Binder design against a DUF971 domain-containing protein

The target is a DUF971 domain-containing protein from a Chloroflexota bacterium, and the sequence used here may be a single domain of it.

Target sequence: MEITWEDGSKSTYTGEQLRWACPCAECRGEAGMQGRLARVQTLSPAELRVHDVTLVGQYALQIAFESGHATGIYTFSLLKRLMA

The site consists mainly of two stretches of strand, with adjoining loops and a helical residue. The starting binder is a 70-residue minibinder.

Starting sequence: QKWRLRLILRNKRGDIYIFEIYTPDADTGRFDLRILSERDGKERKIYEGDYANAAEVNAARRAFRDLIRN

Structure prediction before any mutation:
């Protein structure tokens, strides 16, 4: 996955980068609870392989992984901050 | 904020396709979808269309993906 920004900069994202950066409540944790990704050191190949990418309006991407994990909504602001 | 999204697909035969979606037009709200074929580092546009909203461009992209995948 690649994104070119208005300033002409380009970001390239691997499935691994996206999976470890998943912003959903399960992955990152909320309300003082540690997220699932903070408790693991490795993920299966299927957890790291992107299955599909879906536009959410004009502000975000929903990323589905081949493992079935699809709860991450990545705003374009978040994606720009990842600087991949 | 303006962006160009590029999604790269390799089919079972090893052919490479690129799906491009741009920030929607500020005046119309329509999304542009381009599909390119890549060979030897050269990209050739094979399709361009525009769609009324994100749901329609998502559906169109998936339909083309399913055709290319086979």
């Amino acid at each position: 996955m690649e994104i070119t920004w208005e300033d002409g900069s380009k970001s390239t994202y691997t499935g691994e980068q996206l999976r470890w950066a998943c912003p959903c409540a399960e992955c990152r944790g909320e309300a003082g609870m540690q997220g699932r990704l903070a408790r693991v050191q490795t993920l299966s190949p299927a957890e790291l392989r992107v299955h599909d990418v879906t536009l959410v309006g004009q502000y975000a991407l929903q990323i589905a992984f081949e493992s079935g994990h699809a709860t991450g909504i990545y705003t374009f602001s978040l994606l720009k901050r990842l600087m991949a | 904020q303006k962006w160009r999204l590029r999604l790269i697909l390799r089919n079972k035969r090893g052919d490479i396709y690129i799906f491009e979606i741009y920030t929607p037009d500020a005046d119309t709200g329509r999304f542009d979808l381009r599909i390119l074929s890549e060979r030897d580092g050269k990209e050739r546009k094979i399709y361009e269309g525009d769609y009324a909203n994100a749901a329609e461009v998502n559906a169109a992209r998936r339909a083309f993906r399913d055709l290319i995948r086979n």

The binder's first strand pairs with the target's backbone at E2 and T4, and the loop before it reaches target W5 and F76. The binder's helix lies along target D52 to G57, while its other strands meet target L55 and Q58. All structures and effects on binding described here are computed, and none has been tested by experiment. Mutations always refer to the binder, and each mutant is compared with the working design, which is initially the starting sequence.

R4N leaves predicted binding essentially unchanged and is not kept. On the first strand, asparagine gives up the arginine's packing against target T4 but retains the backbone hydrogen bond to it. Strand pairing uses main-chain atoms, which may be why the swap is tolerated.

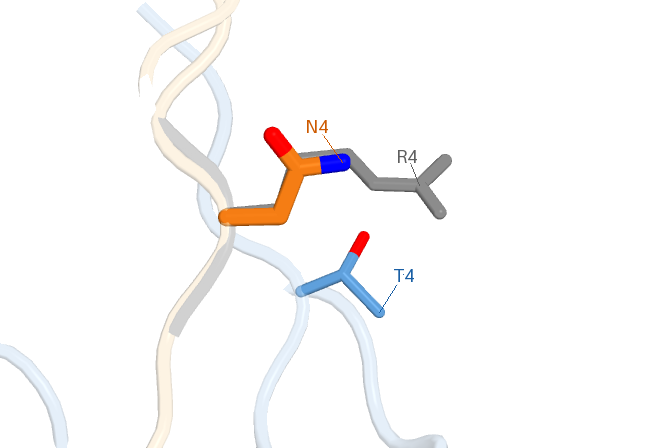
R4N beside target T4, with the old side chain in gray, the new one in orange and the target in blue. Throughout, dashed lines are the polar contacts of just the one model drawn; only those that persist from model to model count as bonds in the text.

R6N/L7F comes out behind in the prediction. Binder N6 still pairs with target E2, but a neutral hydrogen bond replaces the salt bridge. Binder F7 touches target M1 and V53, as the leucine does. The lost charge pair is a possible cause, though this mutant cannot separate the two mutations.

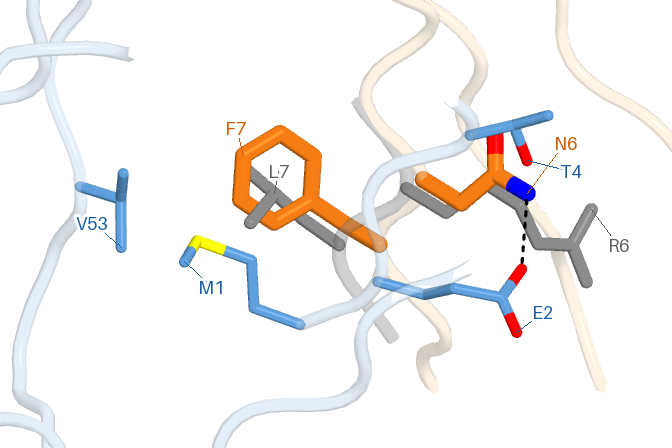
R6N/L7F with target M1, E2, T4 and V53.

A54G is expected to be a weaker binder. The alanine, in the binder's helix, rests against target G57, whereas glycine makes no lasting contact. A methyl group suits this close approach to a residue with no side chain, and glycine may also loosen the helix.

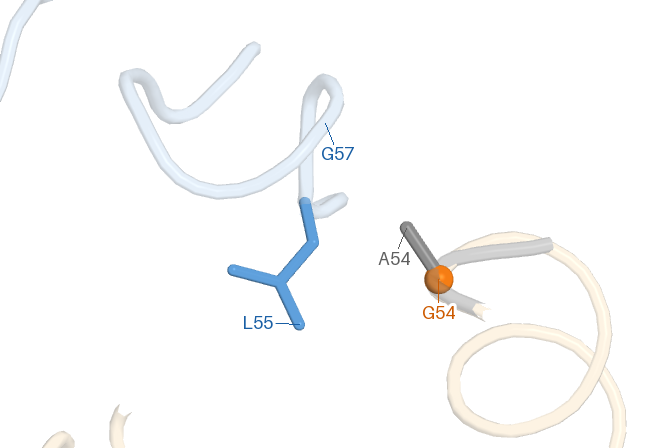
A54G with target L55 and G57.

W3L/R61K outperforms in silico and becomes the working design. In the opening loop, L3 keeps the tryptophan's contacts with target W5 and F76 and adds I3, while giving up L55 and Q58. In the helix, K61 preserves the salt bridge to target D52 and the hydrogen bond to the V53 backbone. Nearby, the salt bridge to target E2 passes from binder R6 to R4, and binder R65 gains a hydrogen bond to the backbone of target H51. Leucine may fit the hydrophobic patch more neatly, but the gain belongs to the pair.

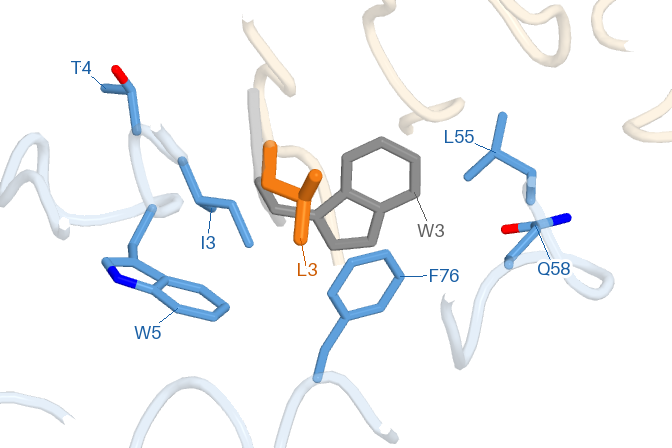
W3L with target I3, W5, L55, Q58 and F76.

With F31V, predicted affinity falls. The phenylalanine on the binder's third strand covers target L55 and Q58, while valine only grazes L55. The contact of binder A54 with target G57 and the salt bridge from binder R62 to target D52 also disappear, suggesting that the ring helps seat the neighboring helix.

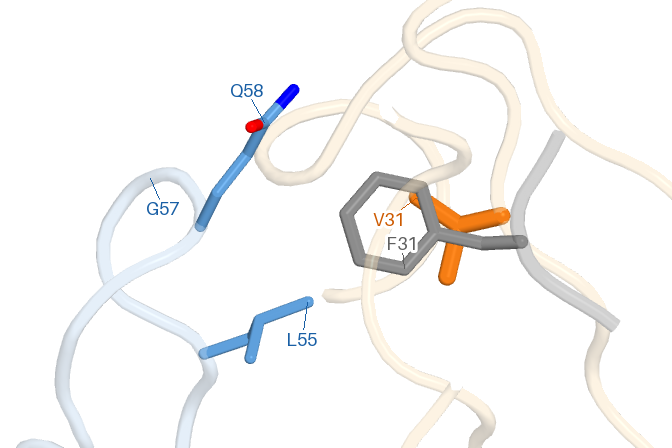
F31V with target L55, G57 and Q58.

L9V comes out ahead in the prediction and is carried forward. Neither residue at this first-strand position makes a stable contact with the target, so the interface does not explain the gain. Valine's preference for strands may help the binder's own fold.

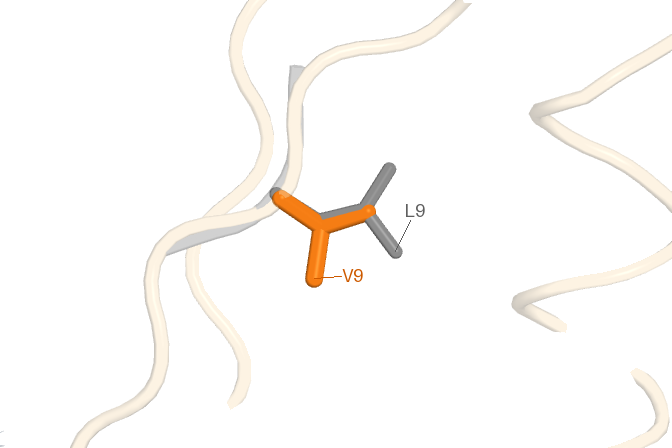
L9V, with no target residue near enough to be drawn.

Predicted binding is reduced by R65H. The arginine reaches from the helix to form a salt bridge with target D52 and a hydrogen bond with the H51 backbone. Histidine, shorter and mostly neutral, holds neither in this mutant, which probably accounts for the loss.

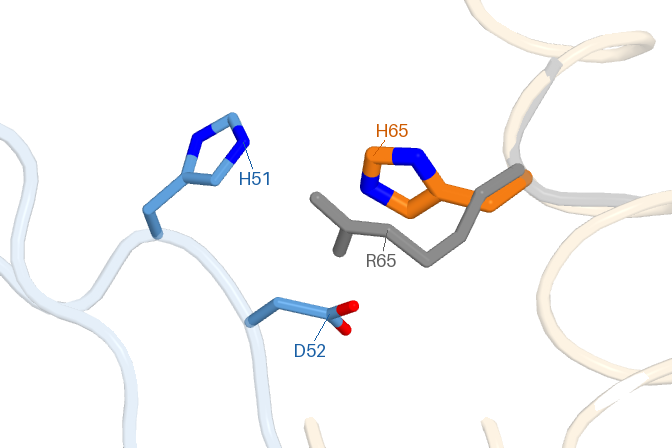
R65H with target H51 and D52.

R6V underperforms in silico. The backbone hydrogen bond to target E2 survives, but the packing against it goes. Binder R4 also loses its salt bridge to E2, and binder L3 and I21 lose contact with target I3 and L55, respectively. A long side chain here may help hold the surrounding contacts in place.

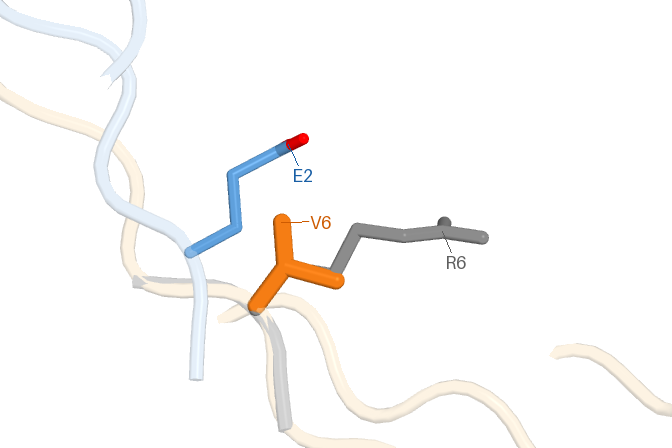
R6V with target E2.

L7F/R65H raises predicted affinity, and both mutations join the working design. Binder F7 retains target M1 and V53 and extends to D52. H65 now lies against target H51 and D52 and hydrogen bonds to the H51 backbone, though the arginine's salt bridge is gone. Since R65H alone is unfavorable in the same background, adding F7 makes the difference, perhaps by filling the space between the target's strands so that histidine can settle. L7F also appears in the unfavorable R6N/L7F, so it does not guarantee a gain.

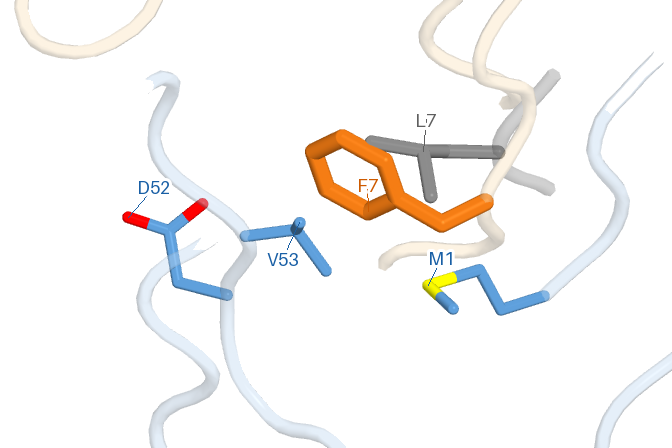
L7F with target M1, D52 and V53.

K2F is expected to bind more weakly. The lysine only brushes the target, while phenylalanine lies against target W5, L55 and F76. The loop rearranges and gains backbone hydrogen bonds, but binder L3 loses target I3 and F76. The new ring seems to compete for a patch that leucine already serves well.

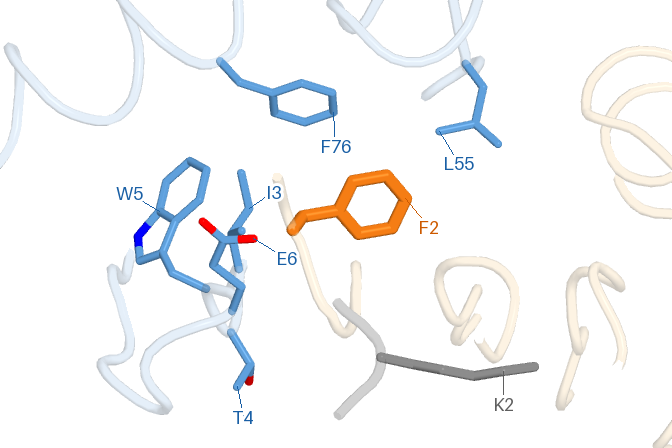
K2F, with the old binder laid onto the new pose, beside target I3, W5, L55 and F76.

L3F/F31L falls behind in the prediction. Binder F3 reaches the same target residues as leucine, namely I3, W5 and F76, while L31 loses target Q58 and scarcely reaches L55. The resemblance to F31V points toward position 31, although a cost at position 3 cannot be excluded.

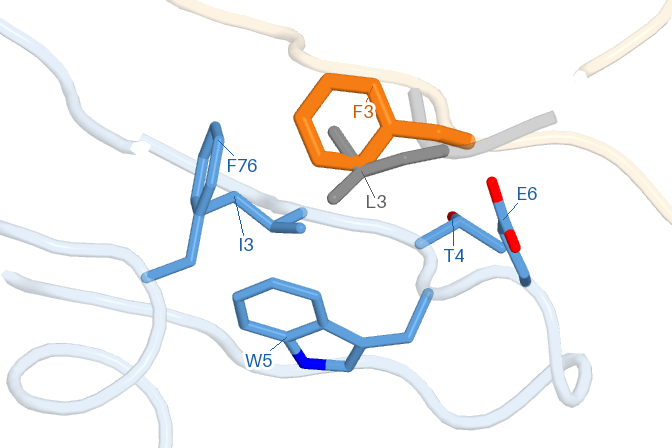
L3F with target I3, W5 and F76.

With I8V/F31S, predicted affinity falls sharply. Position 8 has no persistent target contact before or after. The small, polar S31 gives up nearly all the ring's packing on target L55 and Q58, and binder A54 again leaves target G57. Lost hydrophobic cover is a likely cause, though I8V could add a cost within the binder's fold.

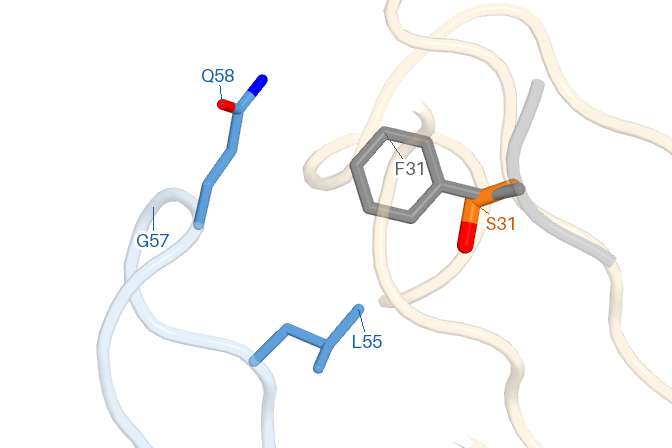
F31S with target L55, G57 and Q58.

L3Y/R10N reduces predicted binding. Tyrosine keeps target I3, W5 and F76, and N10 removes a positive charge from near target R49, which should in principle help. However, binder T23 and P24 lose their contacts with target L55 and Q58. A bulkier residue at position 3 may displace that loop, but neither mutation is tested alone.

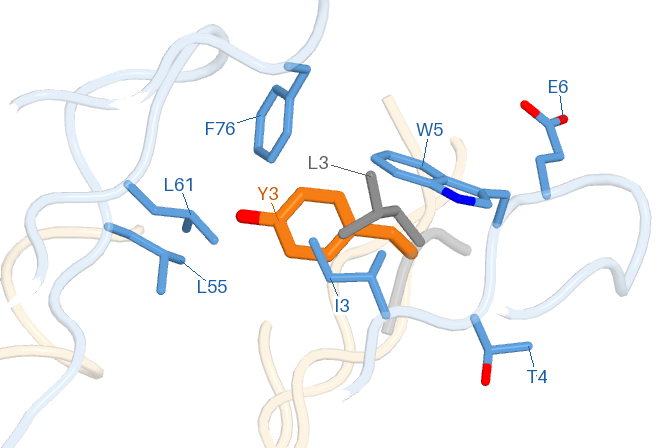
L3Y with target I3, W5, L55 and F76.

F31L/N58L comes out far behind in the prediction. The binder can no longer be placed reliably on the target, so no new contacts can be described. In the working design, N58 lies against target T54 and L55 and hydrogen bonds to the L55 backbone, a bond that leucine's side chain cannot make. Removing it together with the F31 ring plausibly undoes the grip around target L55.

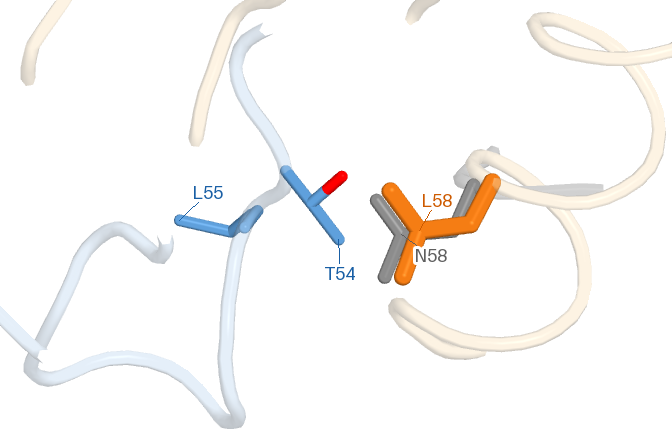
N58L with target T54 and L55.

R4I/F7L is expected to be a much weaker binder. Isoleucine keeps the backbone pairing with target T4 but loses the other hydrogen bond to it and the salt bridge to target E2. L7 no longer reaches target D52, and binder L5, T23 and K61 lose packing on target V53, L55 and D52, respectively. Either mutation could contribute.

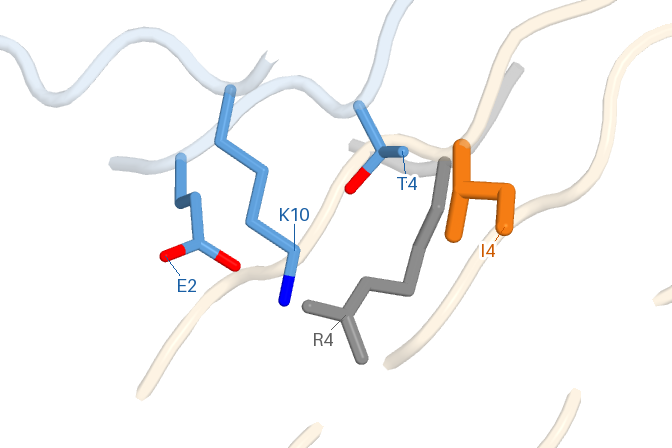
R4I with target E2, T4 and K10.

K2N/F7L also underperforms by a wide margin in silico. Position 2 makes only glancing contact either way, while L7 again loses target D52, and binder L5, T23 and K61 lose the same packing as in R4I/F7L. This repeated pattern suggests that F7 supports the interface well beyond its own contacts.

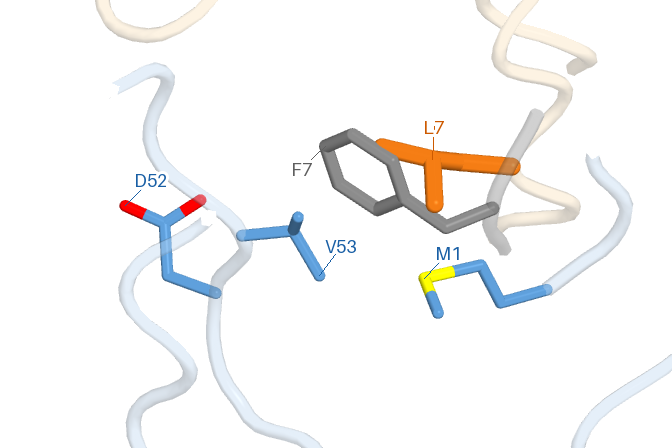
F7L with target M1, D52 and V53.

Predicted affinity drops with G29P/K61R. Arginine retains the lysine's salt bridge to target D52 and its hydrogen bonds to V53 and T54, with packing shifted toward the latter two. Loop position 29 stays off the target, and binder T23 loses target L55. These contacts offer no clear explanation, though proline may strain the loop.

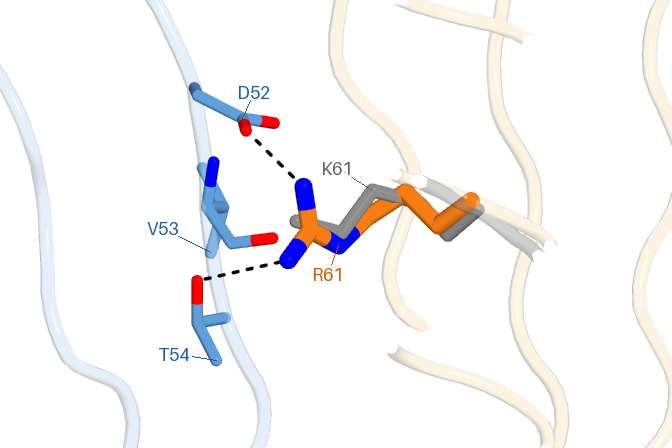
K61R with target D52, V53 and T54.

R6M/H65F greatly reduces predicted binding. Methionine keeps the backbone pairing with target E2 and packs against it. F65 still touches target H51 and D52 but cannot make histidine's hydrogen bond to the H51 backbone, and binder F7 loses target M1 and D52. The larger ring may disturb F7, although the share due to R6M is unknown.

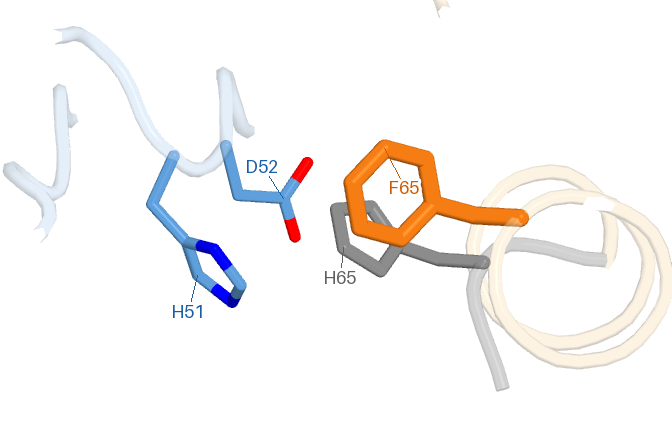
H65F with target H51 and D52.

The best design overall carries W3L/L7F/L9V/R61K/R65H. It comes out far ahead of the starting binder in the prediction, and its interface is modeled with confidence.

Final sequence: QKLRLRFIVRNKRGDIYIFEIYTPDADTGRFDLRILSERDGKERKIYEGDYANAAEVNAAKRAFHDLIRN

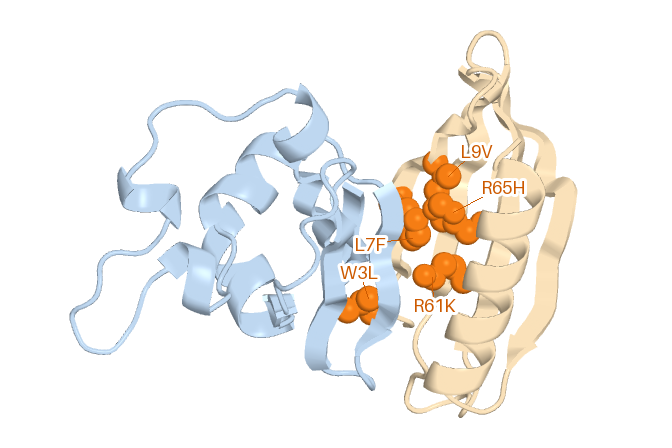
The final complex, with the target in pale blue, the binder in pale orange and the side chains that differ from the start as orange spheres.

The predictions favor a binder that pairs a strand with target E2 and T4 and sets hydrophobic side chains alongside it: L3 against target I3, W5 and F76, L5 against target M1, V53 and L61, and F7 spanning target M1, D52 and V53. Around target L55, G57 and Q58, they favor the binder's large F31 ring, alanine over glycine at 54 and, on less direct evidence, the hydrogen-bonding N58. Target H51 and D52 are met by polar side chains, with a positive charge at binder position 61 and a hydrogen bond donor at 65, where histidine is favored only alongside F7. Arginine remains the best-supported choice at 6 and a useful partner for target E2 at 4, and valine is preferred to leucine at 9, away from the interface.

The predictions argue most consistently against shrinking binder F31, or returning F7 to leucine once H65 is present. They also disfavor phenylalanine at 2, and the mutants that put an aromatic residue at 3 or phenylalanine at 65 all fall behind, though each carries a second mutation.